# An antibody Fv against the sulfur carrier protein ThiS

Let's begin with the surface our antibody covers. The target is ThiS, a sulfur carrier protein from Lactobacillaceae, and the patch is a mix of strands and loops, where hydrophobic side chains lie among glutamates and a histidine.

The target sequence: MINVNGEQVDQMVGKTLTDLLKVKTDMMQNVVVELNGEIIHRDQLDTKILVENDHVELISFVGGG

The starting design: VH: QVQLVQSGAEVKKPGESLKISCKGSGYTFTSYSLGWVRQKPGKGLEWVGIIYPDSGYTRYSPSFQGLVTFSADKSSSTAYLQWSSLQASDTAIYYCARISRLDGVIRLDVWGQGTTVTVSS VL: QSVLTQPPSASGTPGQRVTISCSGGSSNIGLLGVNWYQQLPATAPKLLIYNNNKRASGVSDRFSGSKSGTSASLAISGLQSVDEADYFCAAKDISQSLTLFGGGTKLTVL

Here is the predicted structure of the unmutated complex.
């Protein structure tokens, strides 16, 4: 189990952050990914393997008013 | 009602150790991360860092790396901030705050009342 | 470290509208949402506005927020003496992986 935006998510341990984005959102290009407090840049998403109890924060881009 | 209740004020001398607490209630403690914020006398707010209570993962602001340690006890819903060797410059109010991430938006939605730490000879 | 810039003070009279600015950069305000916190005298900060323009629960609609580019603004309409407080903007900075605060604005009413 991992935590994504405060929700428990199963079947993601051993998968990449890219794999997670394919499951959780159609808006992969419109989020910033934070893993355990660290911003993970787009070119590193494929290299980050999720482990038990990881905290992933999918932070939406926010348009100005 | 969601609350963060912090331990009482501390008066210390340079070189002493200290551990202060922040107890969460009214919510699932392990579902939120917790931030620590410092406010020196007459100054603004400074980010100290974050802890994820269920995993124990921490990330410190560079200014605080190596100077403080966060920990959490899931069974008591309590987070801790500690120093191994206080300095006079650590004199401040220390707040804990719950980090909400609802809708992919980060905010400090609930704050503790603060713990005043005074370090003087 | 604060990298968000706020005026150190602001003032107004009861009933007036006042604004408090917050200036940042492309890796924080220019990308992610801005939050505003109110700190009444001798109290803990309280969330007022999040994600640029959303009011936190229980916050009067006299408070509003906006963002344009790398700058944000908090507006207070119908100013009241109870609004006298310090106001802080905050934003996540993706280059540092940190939350940044502004230096704070002390609002004086009257």
């Amino acid at each position: 189990m991992i935590n994504v935006n405060g929700e428990q998510v199963d079947q993601m341990v051993g998968k990449t952050l890219t794999d997670l984005l394919k499951v959780k959102t159609d808006m992969m290009q419109n989020v910033v990914v934070e893993l355990n407090g660290e911003i993970i840049h787009r070119d590193q998403l494929d290299t980050k393997i999720l482990v038990e109890n990881d905290h992933v924060e999918l932070i939406s881009f926010v348009g100005g008013g | 009602q969601v609350q963060l209740v912090q331990s009482g004020a501390e008066v210390k001398k340079p070189g002493e150790s200290l551990k202060i607490s922040c107890k969460g209630s009214g919510y699932t403690f392990t579902s939120y991360s917790l931030g620590w914020v410092r406010q020196k006398p007459g100054k603004g707010l400074e980010w100290v860092g974050i802890i994820y209570p269920d995993s124990g993962y921490t990330r410190y602001s560079p200014s605080f790396q190596g100077l403080v340690t966060f920990s959490a006890d899931k069974s008591s819903s309590t987070a801790y901030l500690q120093w191994s060797s206080l300095q006079a410059s650590d004199t401040a109010i220390y707040y804990c705050a719950r980090i909400s991430r609802l809708d992919g938006v980060i905010r400090l939605d609930v704050w503790g009342q603060g713990t005043t730490v005074t370090v003087s000879s | 470290q604060s990298v968000l810039t706020q005026p150190p003070s602001a003032s107004g009279t009861p009933g007036q509208r006042v604004t408090i600015s917050c200036s940042g950069g492309s890796s924080n305000i220019g990308l992610l949402g801005v939050n505003w916190y109110q700190q009444l005298p001798a109290t803990a900060p309280k969330l007022l506005i999040y994600n640029n323009n959303k009011r936190a629960s229980g916050v009067s609609d006299r408070f509003s927020g906006s963002k344009s580019g790398t700058s944000a603004s908090l507006a207070i309409s119908g100013l009241q003496s109870v609004d006298e407080a310090d106001y802080f903007c905050a934003a996540k900075d993706i280059s540092q992986s940190l939350t940044l605060f502004g230096g704070g604005t002390k609002l004086t009413v009257l």

Every structure and outcome here is a model's prediction, with nothing measured at the bench. Numbering runs sequentially along each chain, without an antibody numbering scheme. Binder residues carry VH or VL; all others belong to the target.

At the start, CDR-H2 sits over Asn36, Gly37 and His55, CDR-H3 reaches Glu57, Ile59 and Ser60, and the VL loops cover Glu34, Ile39 and Phe61. Each step modifies the best design so far, the incumbent, and is compared with it.

## VH serine 55 to histidine, VH glycine 104 to serine, VL isoleucine 94 to leucine

The model says these substitutions weaken the interface. Beforehand, VH Ser55 grazes Asn53 and His55, VH Gly104 makes a backbone hydrogen bond with Ser60, and VL Ile94 rests on Val32 and Ile39. The variant cannot be placed reliably, and we cannot single out a cause.

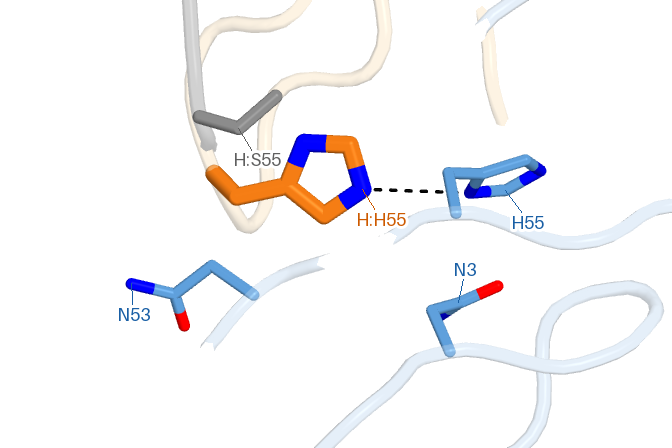
VH serine 55 to histidine near Asn3, Asn53 and His55, with the old side chain gray, the new one orange and target residues blue. The close-ups each come from a single predicted structure, whose polar contacts are dashed; the text goes by what most predictions agree on, which may be fewer bonds.

## VL glycine 33 to leucine

Relative to the incumbent, predicted binding deteriorates. The glycine, in CDR-L1, only brushes Val62. With leucine the model settles on no arrangement, so there are no new contacts to explain the loss.

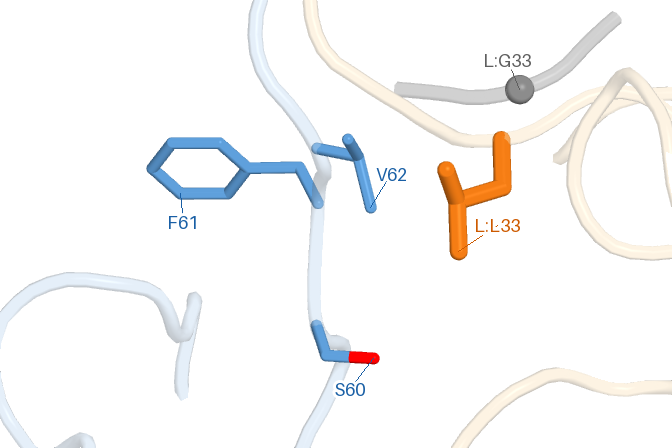
VL glycine 33 to leucine beside Ser60, Phe61 and Val62.

## VH leucine 102 to glutamate

Computationally, this variant binds comparably to the incumbent. Neither side chain keeps contact with the target, which may be why this CDR-H3 position accepts a charge. Elsewhere, VH Ser55 gains a hydrogen bond to His55 and VH Arg59 meets Glu38, but the incumbent stays.

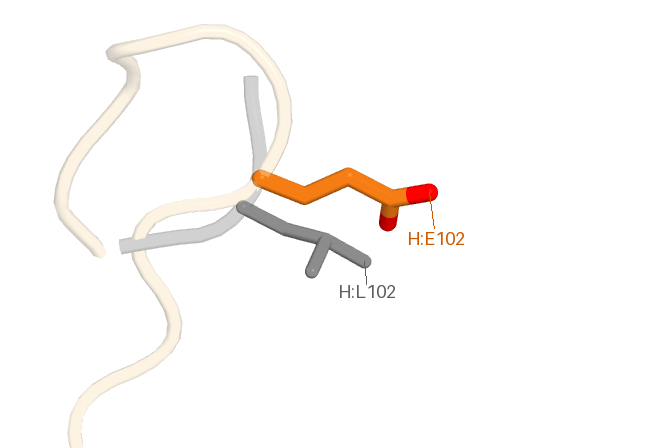
VH leucine 102 to glutamate, with no target residue near enough to draw.

## VH leucine 102 to glutamate, VH glycine 104 to phenylalanine, VL lysine 54 to glutamine

Together, these yield a tighter predicted binder. VH Phe104 keeps the backbone bond to Ser60 and lays its ring against Lys24, Thr25, Val31, Leu58, Ile59 and Ser60. VH Glu102 still has no steady partner, and VL Gln54 just reaches Gly65.

The pose also shifts: VH Tyr52 leaves Asn36 and Gly37 for Asn3, and VH Asp54 trades His55 for Asn3 and Gln8. Burying the ring is a plausible contribution, though this step doesn't isolate it. All three substitutions go forward.

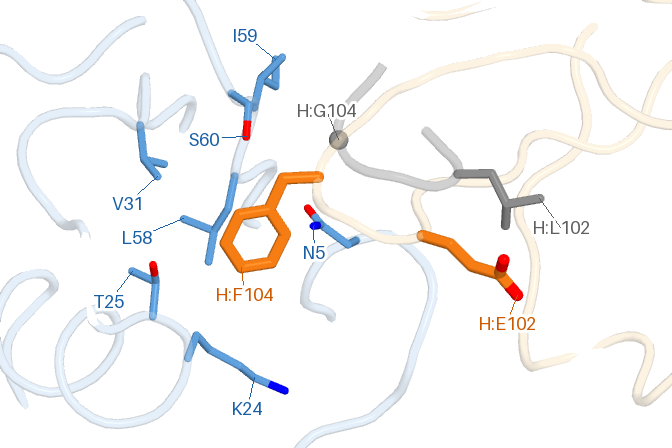
VH glycine 104 to phenylalanine and leucine 102 to glutamate, with Lys24, Thr25, Val31 and Leu58 to Ser60.

## VH tyrosine 57 to isoleucine, VH arginine 101 to lysine, VL serine 97 to arginine

The model says this trio greatly weakens the interface. In the incumbent, VH Tyr57 leans on His55, VH Arg101 forms a salt bridge with Glu57, and VL Ser97 hydrogen-bonds to Glu34 and the Gly37 backbone. No dependable pose remains. Lysine keeps the charge without arginine's reach, but any of the three could be responsible.

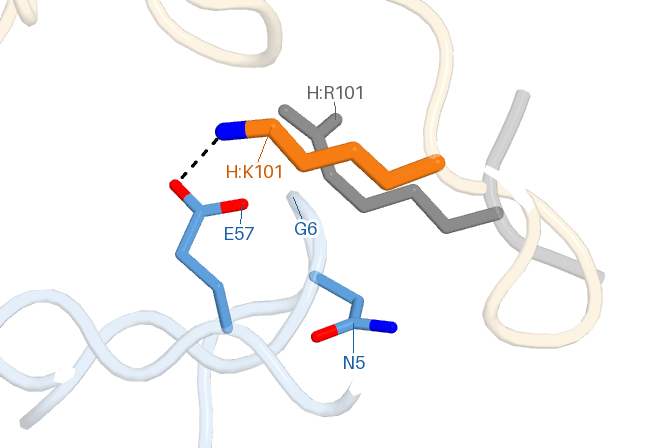
VH arginine 101 to lysine near Asn5, Gly6 and Glu57.

## VH tyrosine 32 to serine, VL lysine 92 to phenylalanine, VL isoleucine 94 to valine

Here predicted binding deteriorates sharply. VH Tyr32 is marginal, skimming Gly6, while VL Ile94 covers Ile39 and VL Lys92 pairs with Glu34 and lies against Ile59. Phenylalanine cannot supply that salt bridge, making it a suspect, but the model offers no trustworthy complex to inspect.

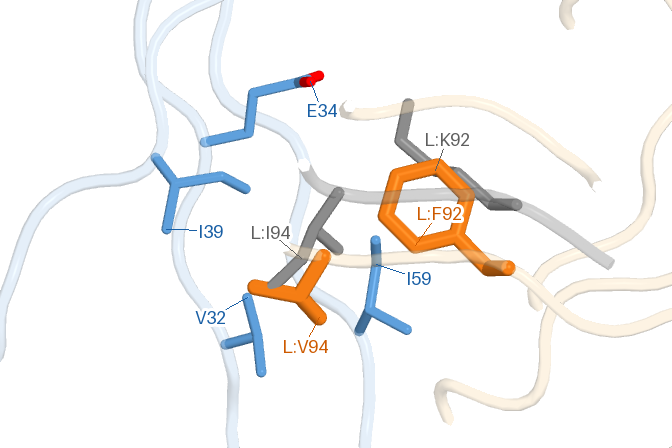
VL lysine 92 to phenylalanine and isoleucine 94 to valine, with Val32, Glu34, Ile39 and Ile59.

## VH serine 55 to aspartate

Computationally, this binder compares very favorably with the incumbent. Serine and aspartate both hydrogen-bond to His55, so the gain may lie in the quality of the bond: a carboxylate is a strong acceptor, especially if the histidine is protonated. Meanwhile VL Ser97 settles against Gly37 and VL Leu32 lets go of Phe61. We keep the aspartate.

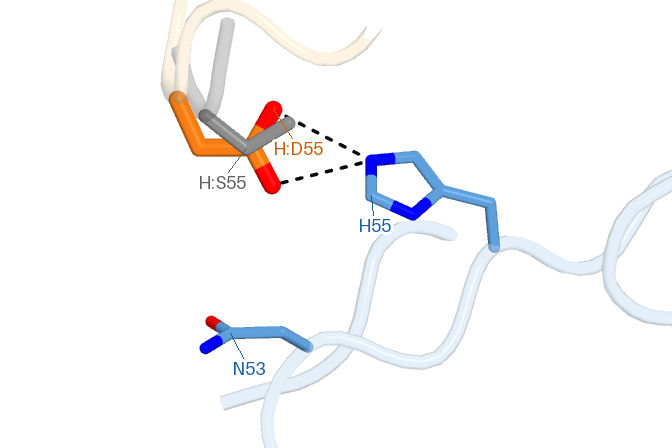
VH serine 55 to aspartate beside Asn53 and His55.

## VH tyrosine 52 to glutamine

This substitution yields a much looser predicted binder. The tyrosine does two jobs, packing against Asn3, Gly6 and His55 while hydrogen-bonding to Glu57. Glutamine manages only a hydrogen bond to Asn3, which suggests that the broad ring and its hydroxyl are hard to replace.

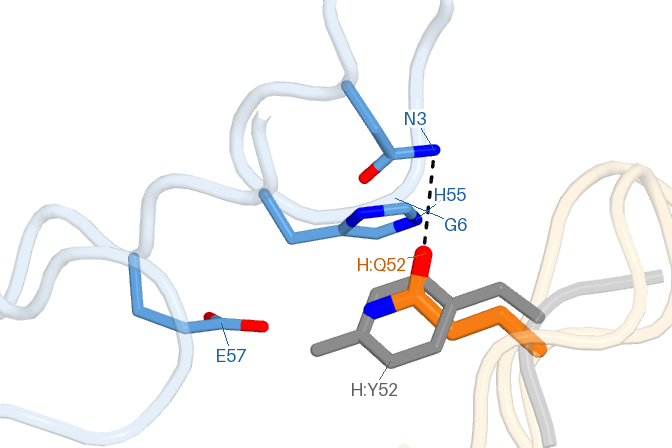
VH tyrosine 52 to glutamine among Asn3, Gly6, His55 and Glu57.

## VH tyrosine 32 to histidine, VH tyrosine 52 to histidine, VH phenylalanine 104 to leucine

The model says the interface becomes much weaker. VH His32 loses the faint contact with Gly6, and VH His52 merely grazes Asn3, His55 and Glu57. VH Leu104 keeps the Ser60 backbone bond but no longer reaches Lys24, Thr25 or Val31. The previous step makes VH position 52 a likely contributor, though the blame may be shared.

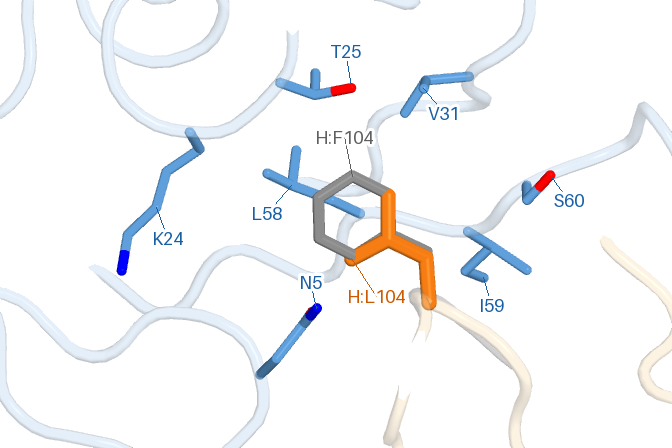
VH phenylalanine 104 to leucine, with Lys24, Thr25, Val31 and Leu58 to Ser60.

## VL lysine 92 to glutamine

Against the incumbent, predicted binding falls steeply, and the pose becomes uncertain. This time the lysine changes alone. Glutamine is polar but neutral and shorter, so we can infer that the charge facing Glu34, perhaps with the long chain against Ile59, matters.

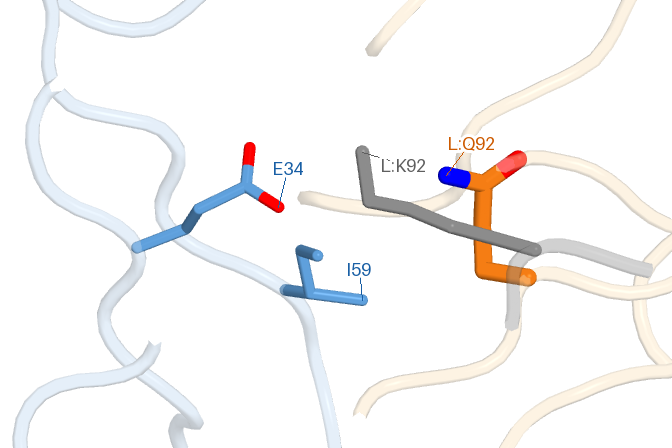
VL lysine 92 to glutamine near Glu34 and Ile59.

## VH aspartate 54 to serine, VH arginine 59 to lysine, VL leucine 32 to aspartate

Computationally, this combination binds far less well than the incumbent. VH Ser54 keeps the bond to Asn3 and adds one to the Gly6 backbone, but gives up Gln8. VH Lys59 loosens the contact with Gly37, and VL Asp32 puts a charge where leucine packed against Ile59. New hydrogen bonds apparently don't repay the lost packing.

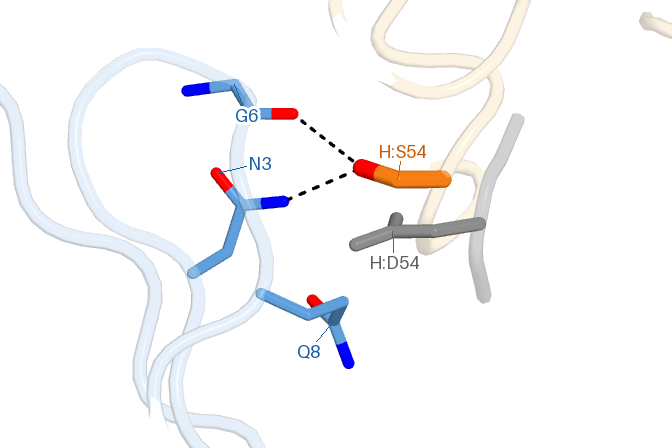
VH aspartate 54 to serine near Asn3, Gly6 and Gln8.

## VH phenylalanine 104 to glycine, VH valine 105 to glycine, VL glycine 33 to leucine

Applied together, these give a tighter predicted binder. The ring's packing disappears, and VH Gly104 moves its backbone bond from Ser60 to Leu58. VH Gly105 lightly touches Ile59, where valine had no steady contact. VH Arg101 switches its salt bridge from Glu57 to Glu7, and VL Leu33 packs against Ser60 and Gly63.

Remember that this same leucine was unfavorable alone in the starting design. Perhaps the glycines let CDR-H3 settle differently and accommodate it, though other positions have changed since then too. This is our new incumbent.

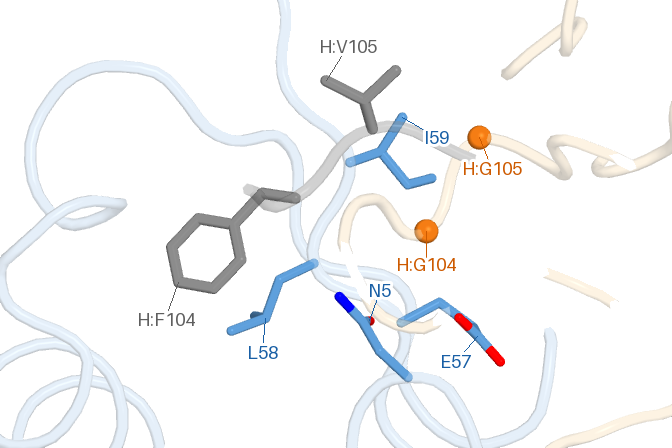
VH phenylalanine 104 and valine 105 to glycine, with the old binder laid onto the new pose beside Asn5, Glu57, Leu58 and Ile59.

## VH serine 31 to lysine

The model says this substitution substantially weakens the interface. Both side chains only skim Gly6 and Glu7, so the lysine finds no salt bridge. Farther away, VH Asp103 loses its hydrogen bonds to Ser60 and VL Leu31 leaves Phe61. The local contacts don't explain those losses.

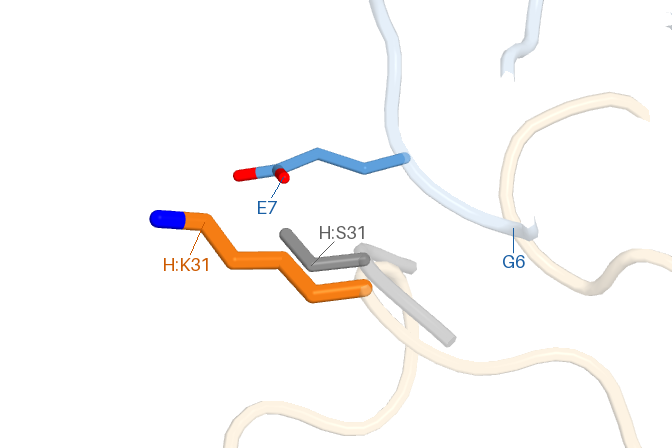
VH serine 31 to lysine near Gly6 and Glu7.

## VL leucine 33 to tyrosine, VL isoleucine 94 to alanine, VL serine 97 to glutamate

With these three, predicted binding deteriorates badly, leaving no credible pose. Each position has a job in the incumbent: VL Leu33 against Ser60 and Gly63, VL Ile94 on Ile39, and VL Ser97 bonded to the Gly37 backbone. Added bulk, lost packing or a negative charge near Glu34 could each hurt.

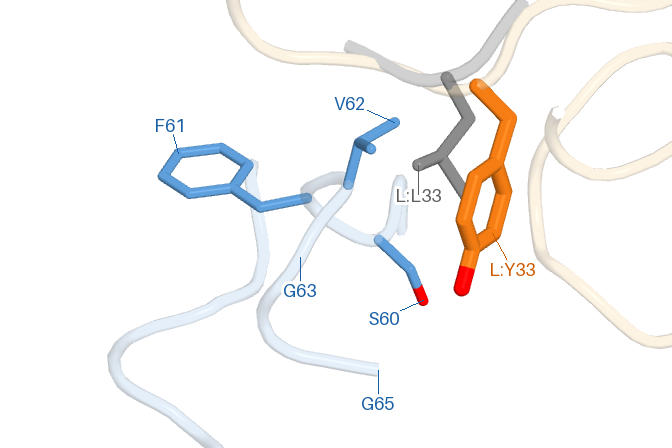
VL leucine 33 to tyrosine alongside Ser60 to Gly63 and Gly65.

## VH tyrosine 32 to tryptophan, VH tyrosine 57 to proline, VH serine 100 to asparagine

Computationally, this variant compares very unfavorably with the incumbent, and its placement is unresolved. VH Tyr32 and VH Ser100 lie at the fringe, by Gly6 and Asn5 respectively. Proline removes the ring that rests on His55 and may distort CDR-H2, but we can't separate the three effects.

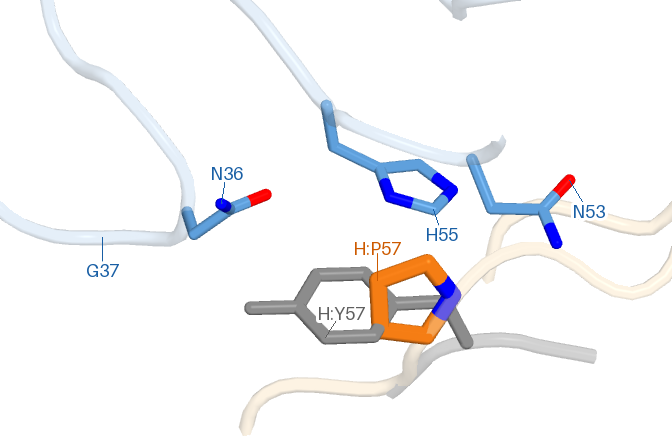
VH tyrosine 57 to proline, laid onto the earlier pose near Asn36, Gly37, Asn53 and His55.

## VH serine 100 to aspartate

This change yields a far looser predicted binder. The slight touch on Asn5 goes, and so do the hydrogen bonds from VH Asp103 to Ser60 and VH Gly104 to Leu58. A small serine may help CDR-H3 hold the shape those bonds need.

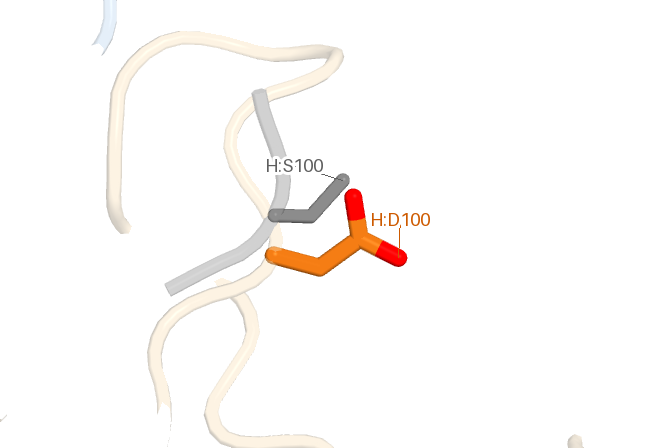
VH serine 100 to aspartate, with no target residue within drawing range.

## What this surface asks of a binder

The best design overall comes from the step that introduces the paired glycines. It has a confidently modelled interface and is predicted to bind far better than the start. It carries VH Asp55, VH Glu102, VH Gly105, VL Leu33 and VL Gln54, with VH position 104 back at glycine.

Its sequence: VH: QVQLVQSGAEVKKPGESLKISCKGSGYTFTSYSLGWVRQKPGKGLEWVGIIYPDDGYTRYSPSFQGLVTFSADKSSSTAYLQWSSLQASDTAIYYCARISREDGGIRLDVWGQGTTVTVSS VL: QSVLTQPPSASGTPGQRVTISCSGGSSNIGLLLVNWYQQLPATAPKLLIYNNNQRASGVSDRFSGSKSGTSASLAISGLQSVDEADYFCAAKDISQSLTLFGGGTKLTVL

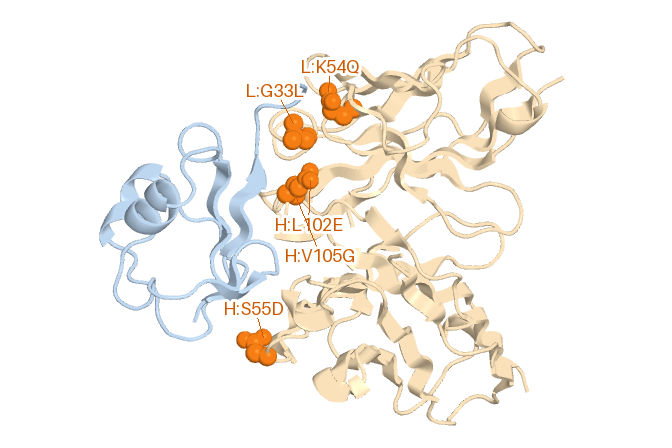
The final complex, with the target pale blue, the binder pale orange and side chains that differ from the start as orange spheres.

Around His55, the predictions favor an aspartate at VH 55 and tyrosine at VH 52, spanning Asn3 to Glu57. Facing Glu34, they favor lysine at VL 92. Single substitutions support all three.

With less direct evidence, they favor arginines at VH 59 and VH 101 for Glu34 and Glu7, and aliphatic side chains at VL 31, 32, 33 and 94 over Ile39 and the stretch from Ile59 to Gly63. They also favor a glycine-rich CDR-H3 that hydrogen-bonds to Leu58 and, through VH Asp103, to Ser60.

They disfavor removing the VH Tyr52 ring, neutralizing VL Lys92, and placing lysine at VH 31 or aspartate at VH 100, where even serines that hardly touch the target appear to matter.